# Nanobody edits against a DUF4242 domain-containing protein

The target is a DUF4242 domain-containing protein from Dethiobacter alkaliphilus.

Target sequence: MPLFLIKRNFGKITDEQLGSKASTSKKVCSAMPGVTWVRSYLSLENDEKVTYCIYEAPDADTVAKQAKDAGLPADEVIPLEAEIDPDTVQ

Starting nanobody, numbered sequentially along the chain: QVQLQESGGGLVQAGGSLRLSCAASGNTSSILVLGWYRQAPGKEREFVAGIVRTSTRYADSVKGRFTISRDNAKNTVYLQMNSLKPEDTAVYYCAALTEEDDDRYWGQGTQVTVSS

Structure prediction before any mutation:
């Protein structure tokens, strides 16, 4: 199953507001198979909350549909070709 | 809280059709996701179909045969099941996730039996 990196700029929302959006995303993913939320990373960029989310999905259109269903931004959707793990580098 | 009541189950010949209904009551304005699951004897409950707003998703085993739909005015979700097979035999459960609660609400289930 392909992986995607999704950049989401939430703007100047509070931690509580971001938590609420994350809870909604989790519920949407659990109730509609075909997309798996792997992990997300939060960055503060110009006082804005920006997440970099790793999703497993069949294609980018499915990622976009999930974002719309969960009410989330999807500012960039980037297919990921491989994981490079330092523990497996020779 | 939310209460869910399924109806429309029964016995049908292979190749036939059934339409299941799920009426939601209680705090229905907070419902985020509505869906159908099924459980055959000796098996785990499995996802069949779900709807968020107008977006729908289906298990691979039912794609092209089953259609989920929602009537917001009646707070009712439907599962139209066409081209039924004996392997579709199960108890079908309606499920809801709300914005406030972490756990799904479940109905009591409706039996669907498909004979060959």
């Amino acid at each position: 199953m392909p992986l995607f990196l999704i950049k989401r700029n939430f703007g100047k929302i509070t931690d509580e507001q971001l938590g609420s959006k994350a809870s909604t995303s989790k519920k949407v993913c659990s109730a509609m198979p075909g997309v798996t939320w792997v992990r997300s990373y939060l960055s503060l960029e110009n006082d804005e909350k920006v997440t970099y989310c790793i999703y497993e999905a069949p294609d980018a259109d499915t990622v976009a549909k999930q974002a719309k269903d969960a009410g989330l931004p999807a500012d960039e959707v980037i297919p990921l070709e491989a994981e490079i793990d330092p523990d497996t580098v020779q | 809280q939310v209460q869910l009541q399924e109806s429309g189950g029964g016995l049908v010949q292979a190749g036939g059709s059934l339409r299941l209904s799920c009426a939601a009551s209680g705090n229905t304005s907070s419902i985020l996701v509505l869906g159908w699951y099924r459980q055959a004897p000796g098996k785990e409950r499995e996802f069949v179909a779900g709807i968020v707003r107008t977006s729908t998703r289906y298990a691979d085993s039912v794609k092209g045969r089953f259609t989920i739909s929602r009537d917001n005015a009646k707070n009712t979700v439907y599962l139209q099941m066409n081209s039924l097979k004996p392997e579709d035999t199960a108890v079908y459960y309606c499920a809801a996730l709300t914005e406030e609660d972490d756990d799904r609400y479940w109905g009591q289930g409706t039996q669907v039996t498909v004979s060959s």

The structures described here, and the binding outcomes drawn from them, are computed rather than measured.

## 1. G50A+V52F+D101R

This candidate enlarges two CDR2 residues and reverses a charge in CDR3. The starting design, which is the baseline, has no reliable placement on the target, so the old residues have no assignable contacts. The candidate is expected to be a weaker binder. It also lacks a reliable placement, leaving the decline unexplained, and the edits are dropped.

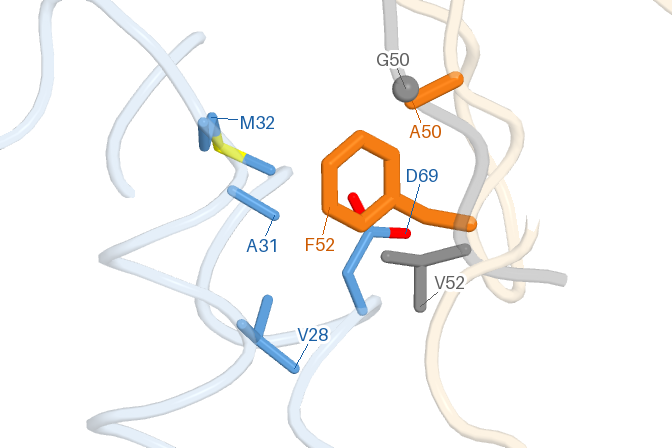
V52F and G50A near target V28, A31, M32 and D69, with old side chains gray, new ones orange and target residues blue. Throughout, dashed lines are the polar contacts of just the one model drawn; the text goes by what most predictions agree on, which may be fewer bonds.

## 2. V33T+R57Y+R104Y

V33T adds a hydroxyl in CDR1, while tyrosines replace arginines in CDR2 and CDR3. None of the old residues has a known partner. Expected binding is about the same. The model still cannot place the nanobody with confidence, and the baseline stands.

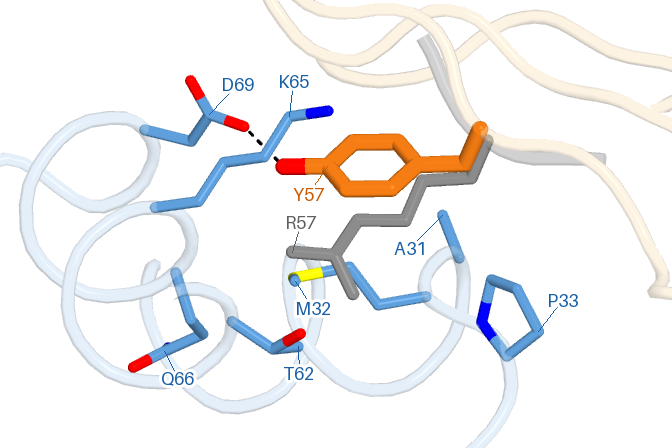
R57Y with target A31, M32, P33, T62, K65, Q66 and D69.

## 3. R57N

In CDR2, the long, positive R57, whose contacts are undefined, becomes a short, neutral amide. The result is expected to be a stronger binder and becomes the baseline. A credible complex now appears, in which N57 rests against target A31, M32 and P33 and hydrogen bonds to target K65. Asparagine probably fits this small patch more easily than arginine and avoids a like charge beside the lysine.

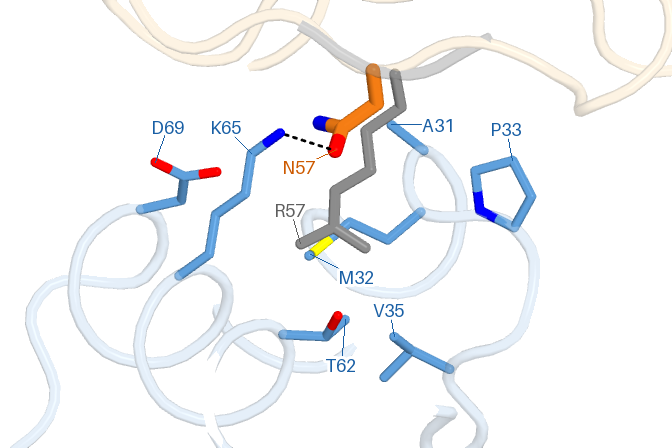
R57N with target A31, M32, P33, V35, T62, K65 and D69.

## 4. D102L

D102 in CDR3 only grazes target S23, and the edit exchanges its carboxylate for a hydrophobic branch. A weaker binder is expected, so D102 stays. The complex is no longer well defined. Leucine may be poorly suited to these polar surroundings, although so faint an original contact explains little.

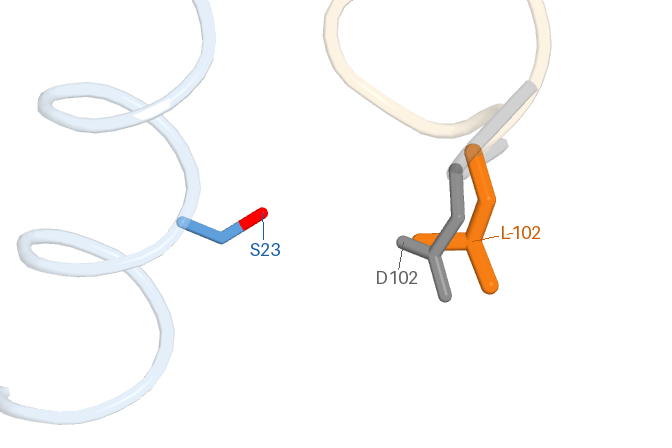
D102L beside target S23.

## 5. T54S

This edit removes a methyl group from T54, a CDR2 residue with no consistent target contact. The candidate is expected to bind about as well as the baseline. S54 finds no steady partner either, which suggests that the methyl matters little in this arrangement. T54 is retained.

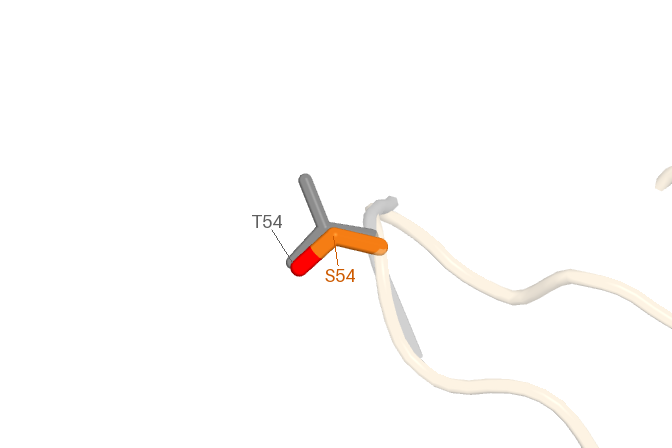
T54S, with no target residue close enough to be drawn.

## 6. L32F+D101G+R104L

L32 in CDR1 lies against target T24 and K27. In CDR3, the D101 backbone hydrogen bonds to target K27, and R104 hydrogen bonds to target S30. With all three replaced, the candidate is expected to be a much weaker binder and is discarded. Its position on the target becomes uncertain. A bulkier ring, a more flexible loop and the loss of arginine's hydrogen bond could each contribute.

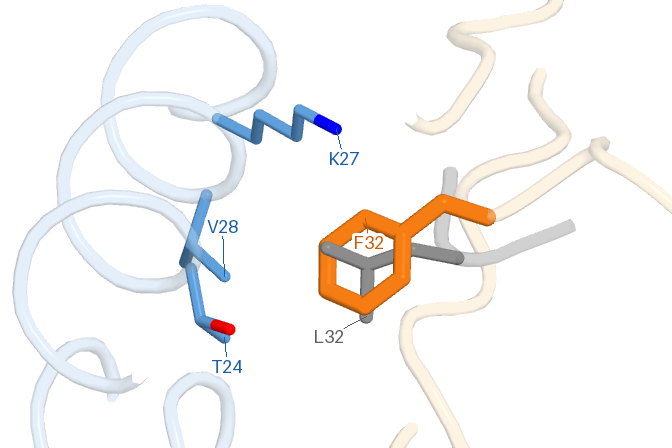
L32F with target T24, K27 and V28.

## 7. A59H+L97G+D101N

A59 in CDR2 brushes target P33. Two CDR3 residues meet target K27, L97 through packing and D101 through a backbone hydrogen bond. The three edits together are expected to give a much weaker binder, and the baseline holds. No dependable complex remains. Glycine removes the side chain that lay against the lysine, a plausible cost, but the other edits may share responsibility.

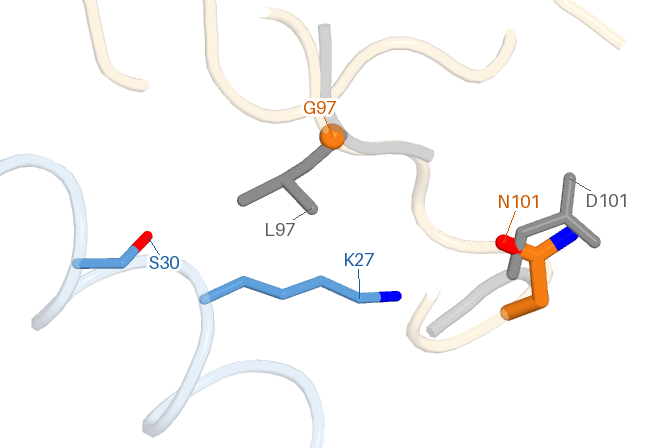
D101N and L97G with target K27 and S30.

## 8. V33Y

V33 in CDR1 makes light contact with target K27 and A31, and tyrosine puts a large ring in its place. This candidate is expected to be a weaker binder and is not kept. The model loses its clear docking position, perhaps because the rigid ring needs more room than the target helix leaves.

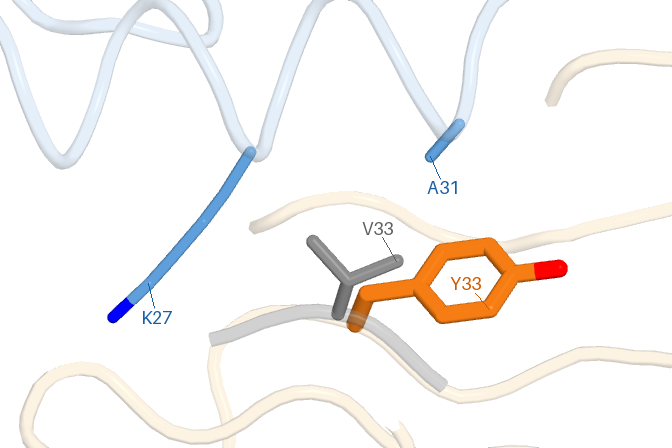
V33Y with target K27 and A31.

## 9. V33M+N57H+E99W

V33 lightly touches target K27 and A31. N57 covers target A31, M32 and P33 and hydrogen bonds to target K65, while the E99 backbone in CDR3 bonds to target K27. Replacing all three leaves expected binding essentially unchanged, and the baseline is retained.

M33 packs against target A31, H57 against target M32 and K65, and W99 along target T24, K27 and V28. Binder L32 trades target T24 for A31, and binder V52 gains target A31 and M32. However, binder F47 leaves target A31, and the hydrogen bonds from binder positions 57, 99 and 104 disappear. The gains and losses appear to cancel.

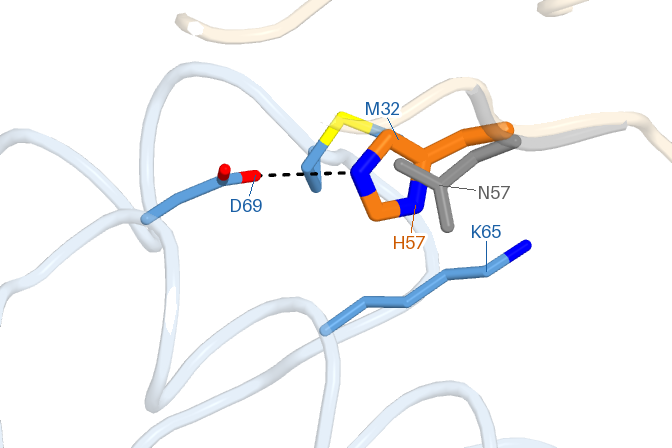
N57H with target M32, K65 and D69, with the old binder laid onto the new pose.

## 10. T56S

T56 in CDR2 hydrogen bonds to target K65 through its backbone, and serine shortens the side chain by a methyl. No appreciable change in binding is expected. S56 makes the same bond, as suits a contact that does not use the side chain. The baseline keeps T56.

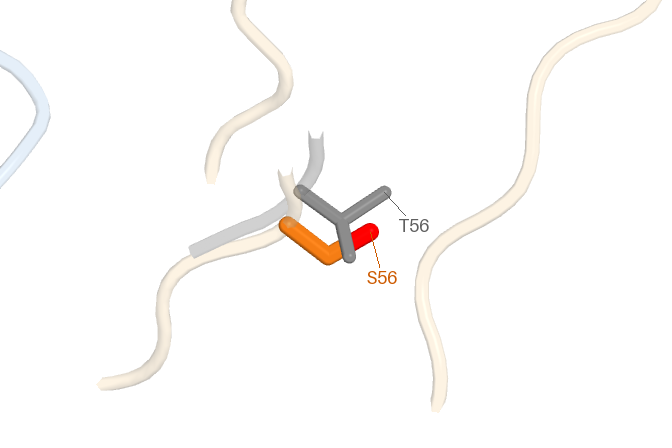
T56S, with no target residue near enough to appear.

## 11. R53H+Y58R+E100D

In CDR2, R53 hydrogen bonds to the backbone of target D69, and Y58 skims target P33. E100 in CDR3 has marginal contact with target K27. The candidate is expected to be a comparable binder and is not adopted.

H53 only brushes target D69, R58 still skims target P33, and D100 has no steady partner. Hydrogen bonds from binder E99 to target K27 and from binder R104 to target S30 also vanish. The contacts do not explain why these losses cost so little.

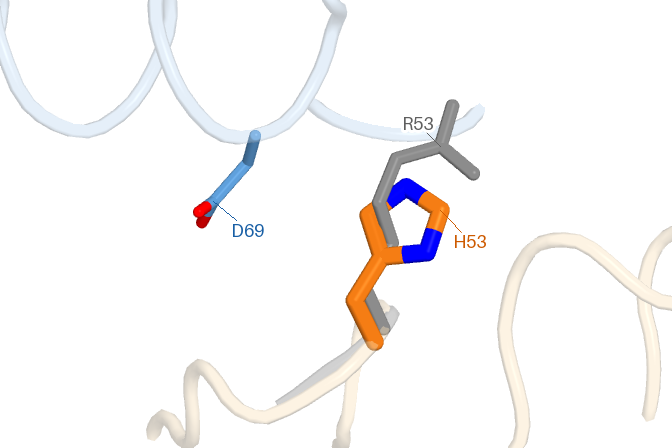
R53H beside target D69.

## 12. L97R

L97 in CDR3 packs against target K27, and this edit makes it longer and positively charged. The expectation is a much weaker binder, so L97 stays. The nanobody can no longer be placed reliably. Leucine probably suits the hydrocarbon stem of the lysine, whereas arginine brings a like charge close to target K26 and K27.

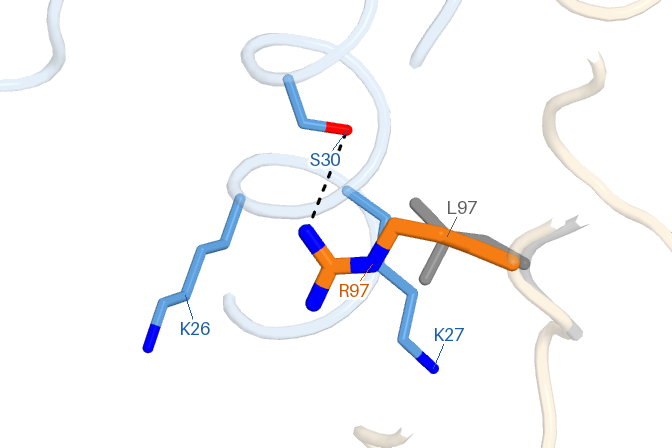
L97R with target K26, K27 and S30.

## 13. L32Q+T56Q+E100D

L32 rests on target T24 and K27, the T56 backbone bonds to target K65, and E100 grazes target K27. Two glutamines and a shorter acid at these positions are expected to make a weaker binder, and the edits are dropped. The docking becomes uncertain. Making the hydrophobic position 32 polar is one possible cause, though it is not tested alone.

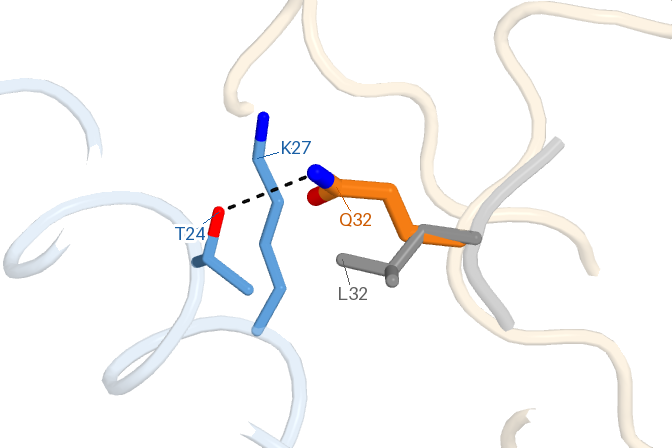
L32Q with target T24 and K27.

## 14. V52L+D102S+R104W

V52 in CDR2 packs against target V28 and D69. In CDR3, D102 grazes target S23 and R104 hydrogen bonds to target S30. This candidate is expected to be a stronger binder, and all three edits enter the baseline.

The nanobody shifts on the target. L52 lies against target M32 and D69, the S102 backbone hydrogen bonds to target S23 and K27, and W104 packs against target K27. Binder T54 gains backbone and side-chain hydrogen bonds to target D69, and binder V33 settles against target A31. Binder L32 loses its packing with target T24 and K27, and binder T56 its bond to target K65. A small residue at 102 may let the loop approach the helix while tryptophan covers the lysine stem, but no edit can be credited individually.

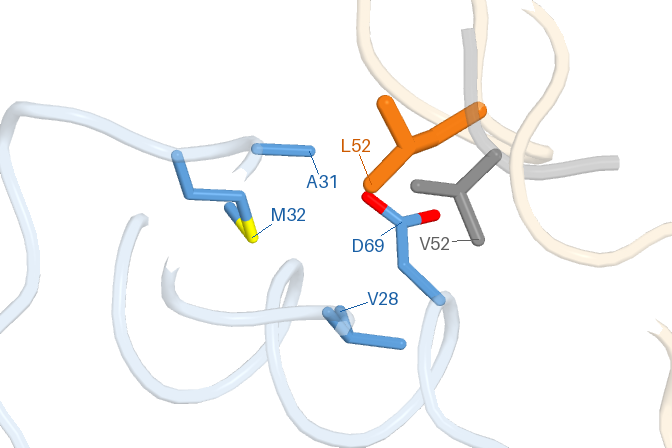
V52L with target V28, A31, M32 and D69.

## 15. L32I+L52F+S102G

L32 now only brushes target T24 and D69. L52 packs against target M32 and D69, and the S102 backbone bonds to target S23 and K27. Editing all three is expected to yield a much weaker binder, and the baseline stands.

I32 meets target A70, F52 lies against target V28, A31 and D69, and G102 keeps the backbone bonds. Binder V33 loses its packing with target A31, binder F47 leaves target P33, and binder N57 loses a hydrogen bond to the target A31 backbone. The larger ring may displace its neighbors, or glycine may loosen CDR3, but the effects cannot be separated here.

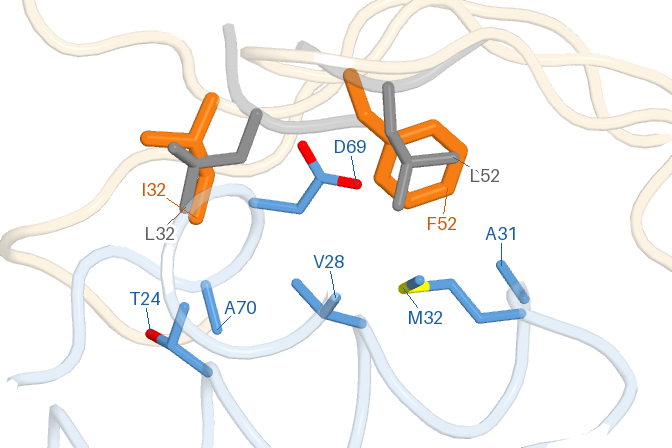
L52F and L32I with target T24, V28, A31, M32, D69 and A70.

## 16. S55D

S55 in CDR2 hydrogen bonds to target D69, and the edit replaces its hydroxyl with a carboxylate. The candidate is expected to be a much weaker binder and is discarded. No reliable complex is predicted. The likely reason is that a hydrogen bond donor gives way to a negative charge that repels the target aspartate.

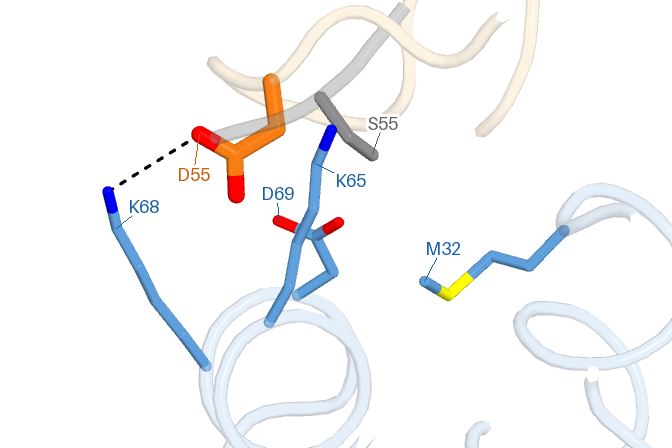
S55D with target M32, K65, K68 and D69.

## 17. L32I

L32, in light contact with target T24 and D69, is changed on its own to isoleucine, which branches closer to the backbone. A much stronger binder is expected, and the edit is kept.

I32 itself only brushes target T24, V28 and D69. Elsewhere, binder L52 gains packing with target A31, binder L97 reaches target V28, and binder S102 hydrogen bonds to the target S20 backbone, while binder V33 loses its packing with target A31. The altered shape may help the neighboring loops seat themselves. This result also suggests that the decline in candidate 15 comes from L52F, S102G or the combination, rather than from L32I alone.

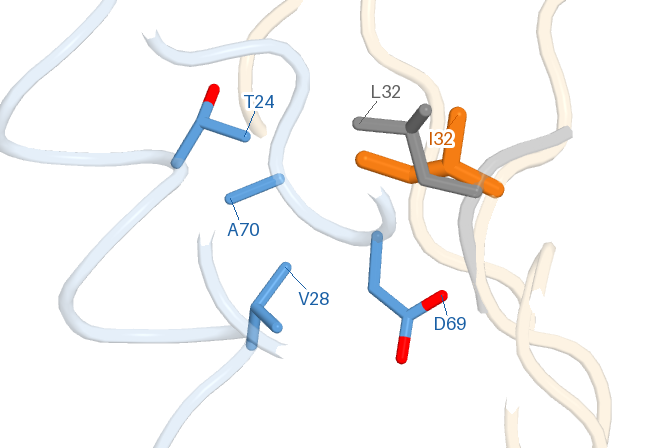
L32I with target T24, V28, D69 and A70.

## What the predictions favor

The best design is candidate 17, which carries L32I+V52L+N57 in its first two loops, the last from R57N, and D102S+R104W in CDR3. It has a confidently modelled interface and is expected to be a much stronger binder than the start.

Final sequence: QVQLQESGGGLVQAGGSLRLSCAASGNTSSIIVLGWYRQAPGKEREFVAGILRTSTNYADSVKGRFTISRDNAKNTVYLQMNSLKPEDTAVYYCAALTEEDSDWYWGQGTQVTVSS

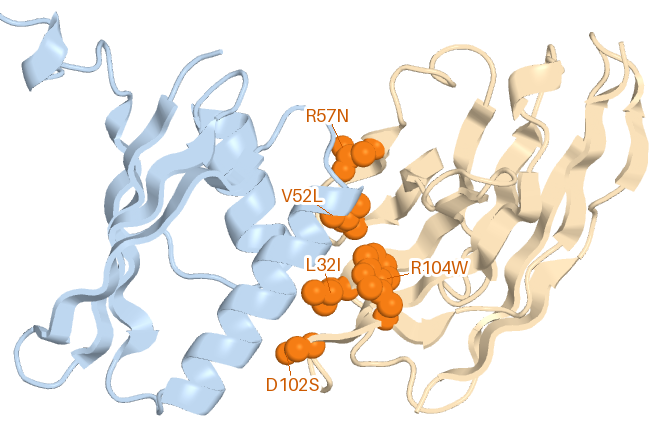
The final complex, with the target pale blue, the binder pale orange and side chains that differ from the start shown as orange spheres.

Along the target helix from S20 to A31, the predictions favor hydrophobic packing combined with small polar groups. Binder L97 covers target K27 and V28, binder W104 packs against the same lysine, and binder D103 forms a salt bridge with it. The small binder S102 hydrogen bonds to target S20, S23, T24 and K27, partly through its backbone. Framework Y37 of the binder adds a hydrogen bond to target S30.

Target A31, M32 and P33 suit nonpolar side chains, supplied by binder F47 and L52, and a compact neutral residue at 57, where asparagine bonds to the target A31 backbone. Around target K68 and D69, the predictions favor hydrogen bond donors, provided by binder R53, T54 and S55. Binder position 32 prefers isoleucine to leucine despite making little direct contact.

The clearest things to avoid in the binder are like charges facing the target: an acid at 55 beside target D69, or arginine at 97 beside target K27. Arginine at 57, tyrosine at 33 and leucine at 102 are also disfavored. Phenylalanine at 32 or 52 warrants caution, although it is tested only alongside other edits.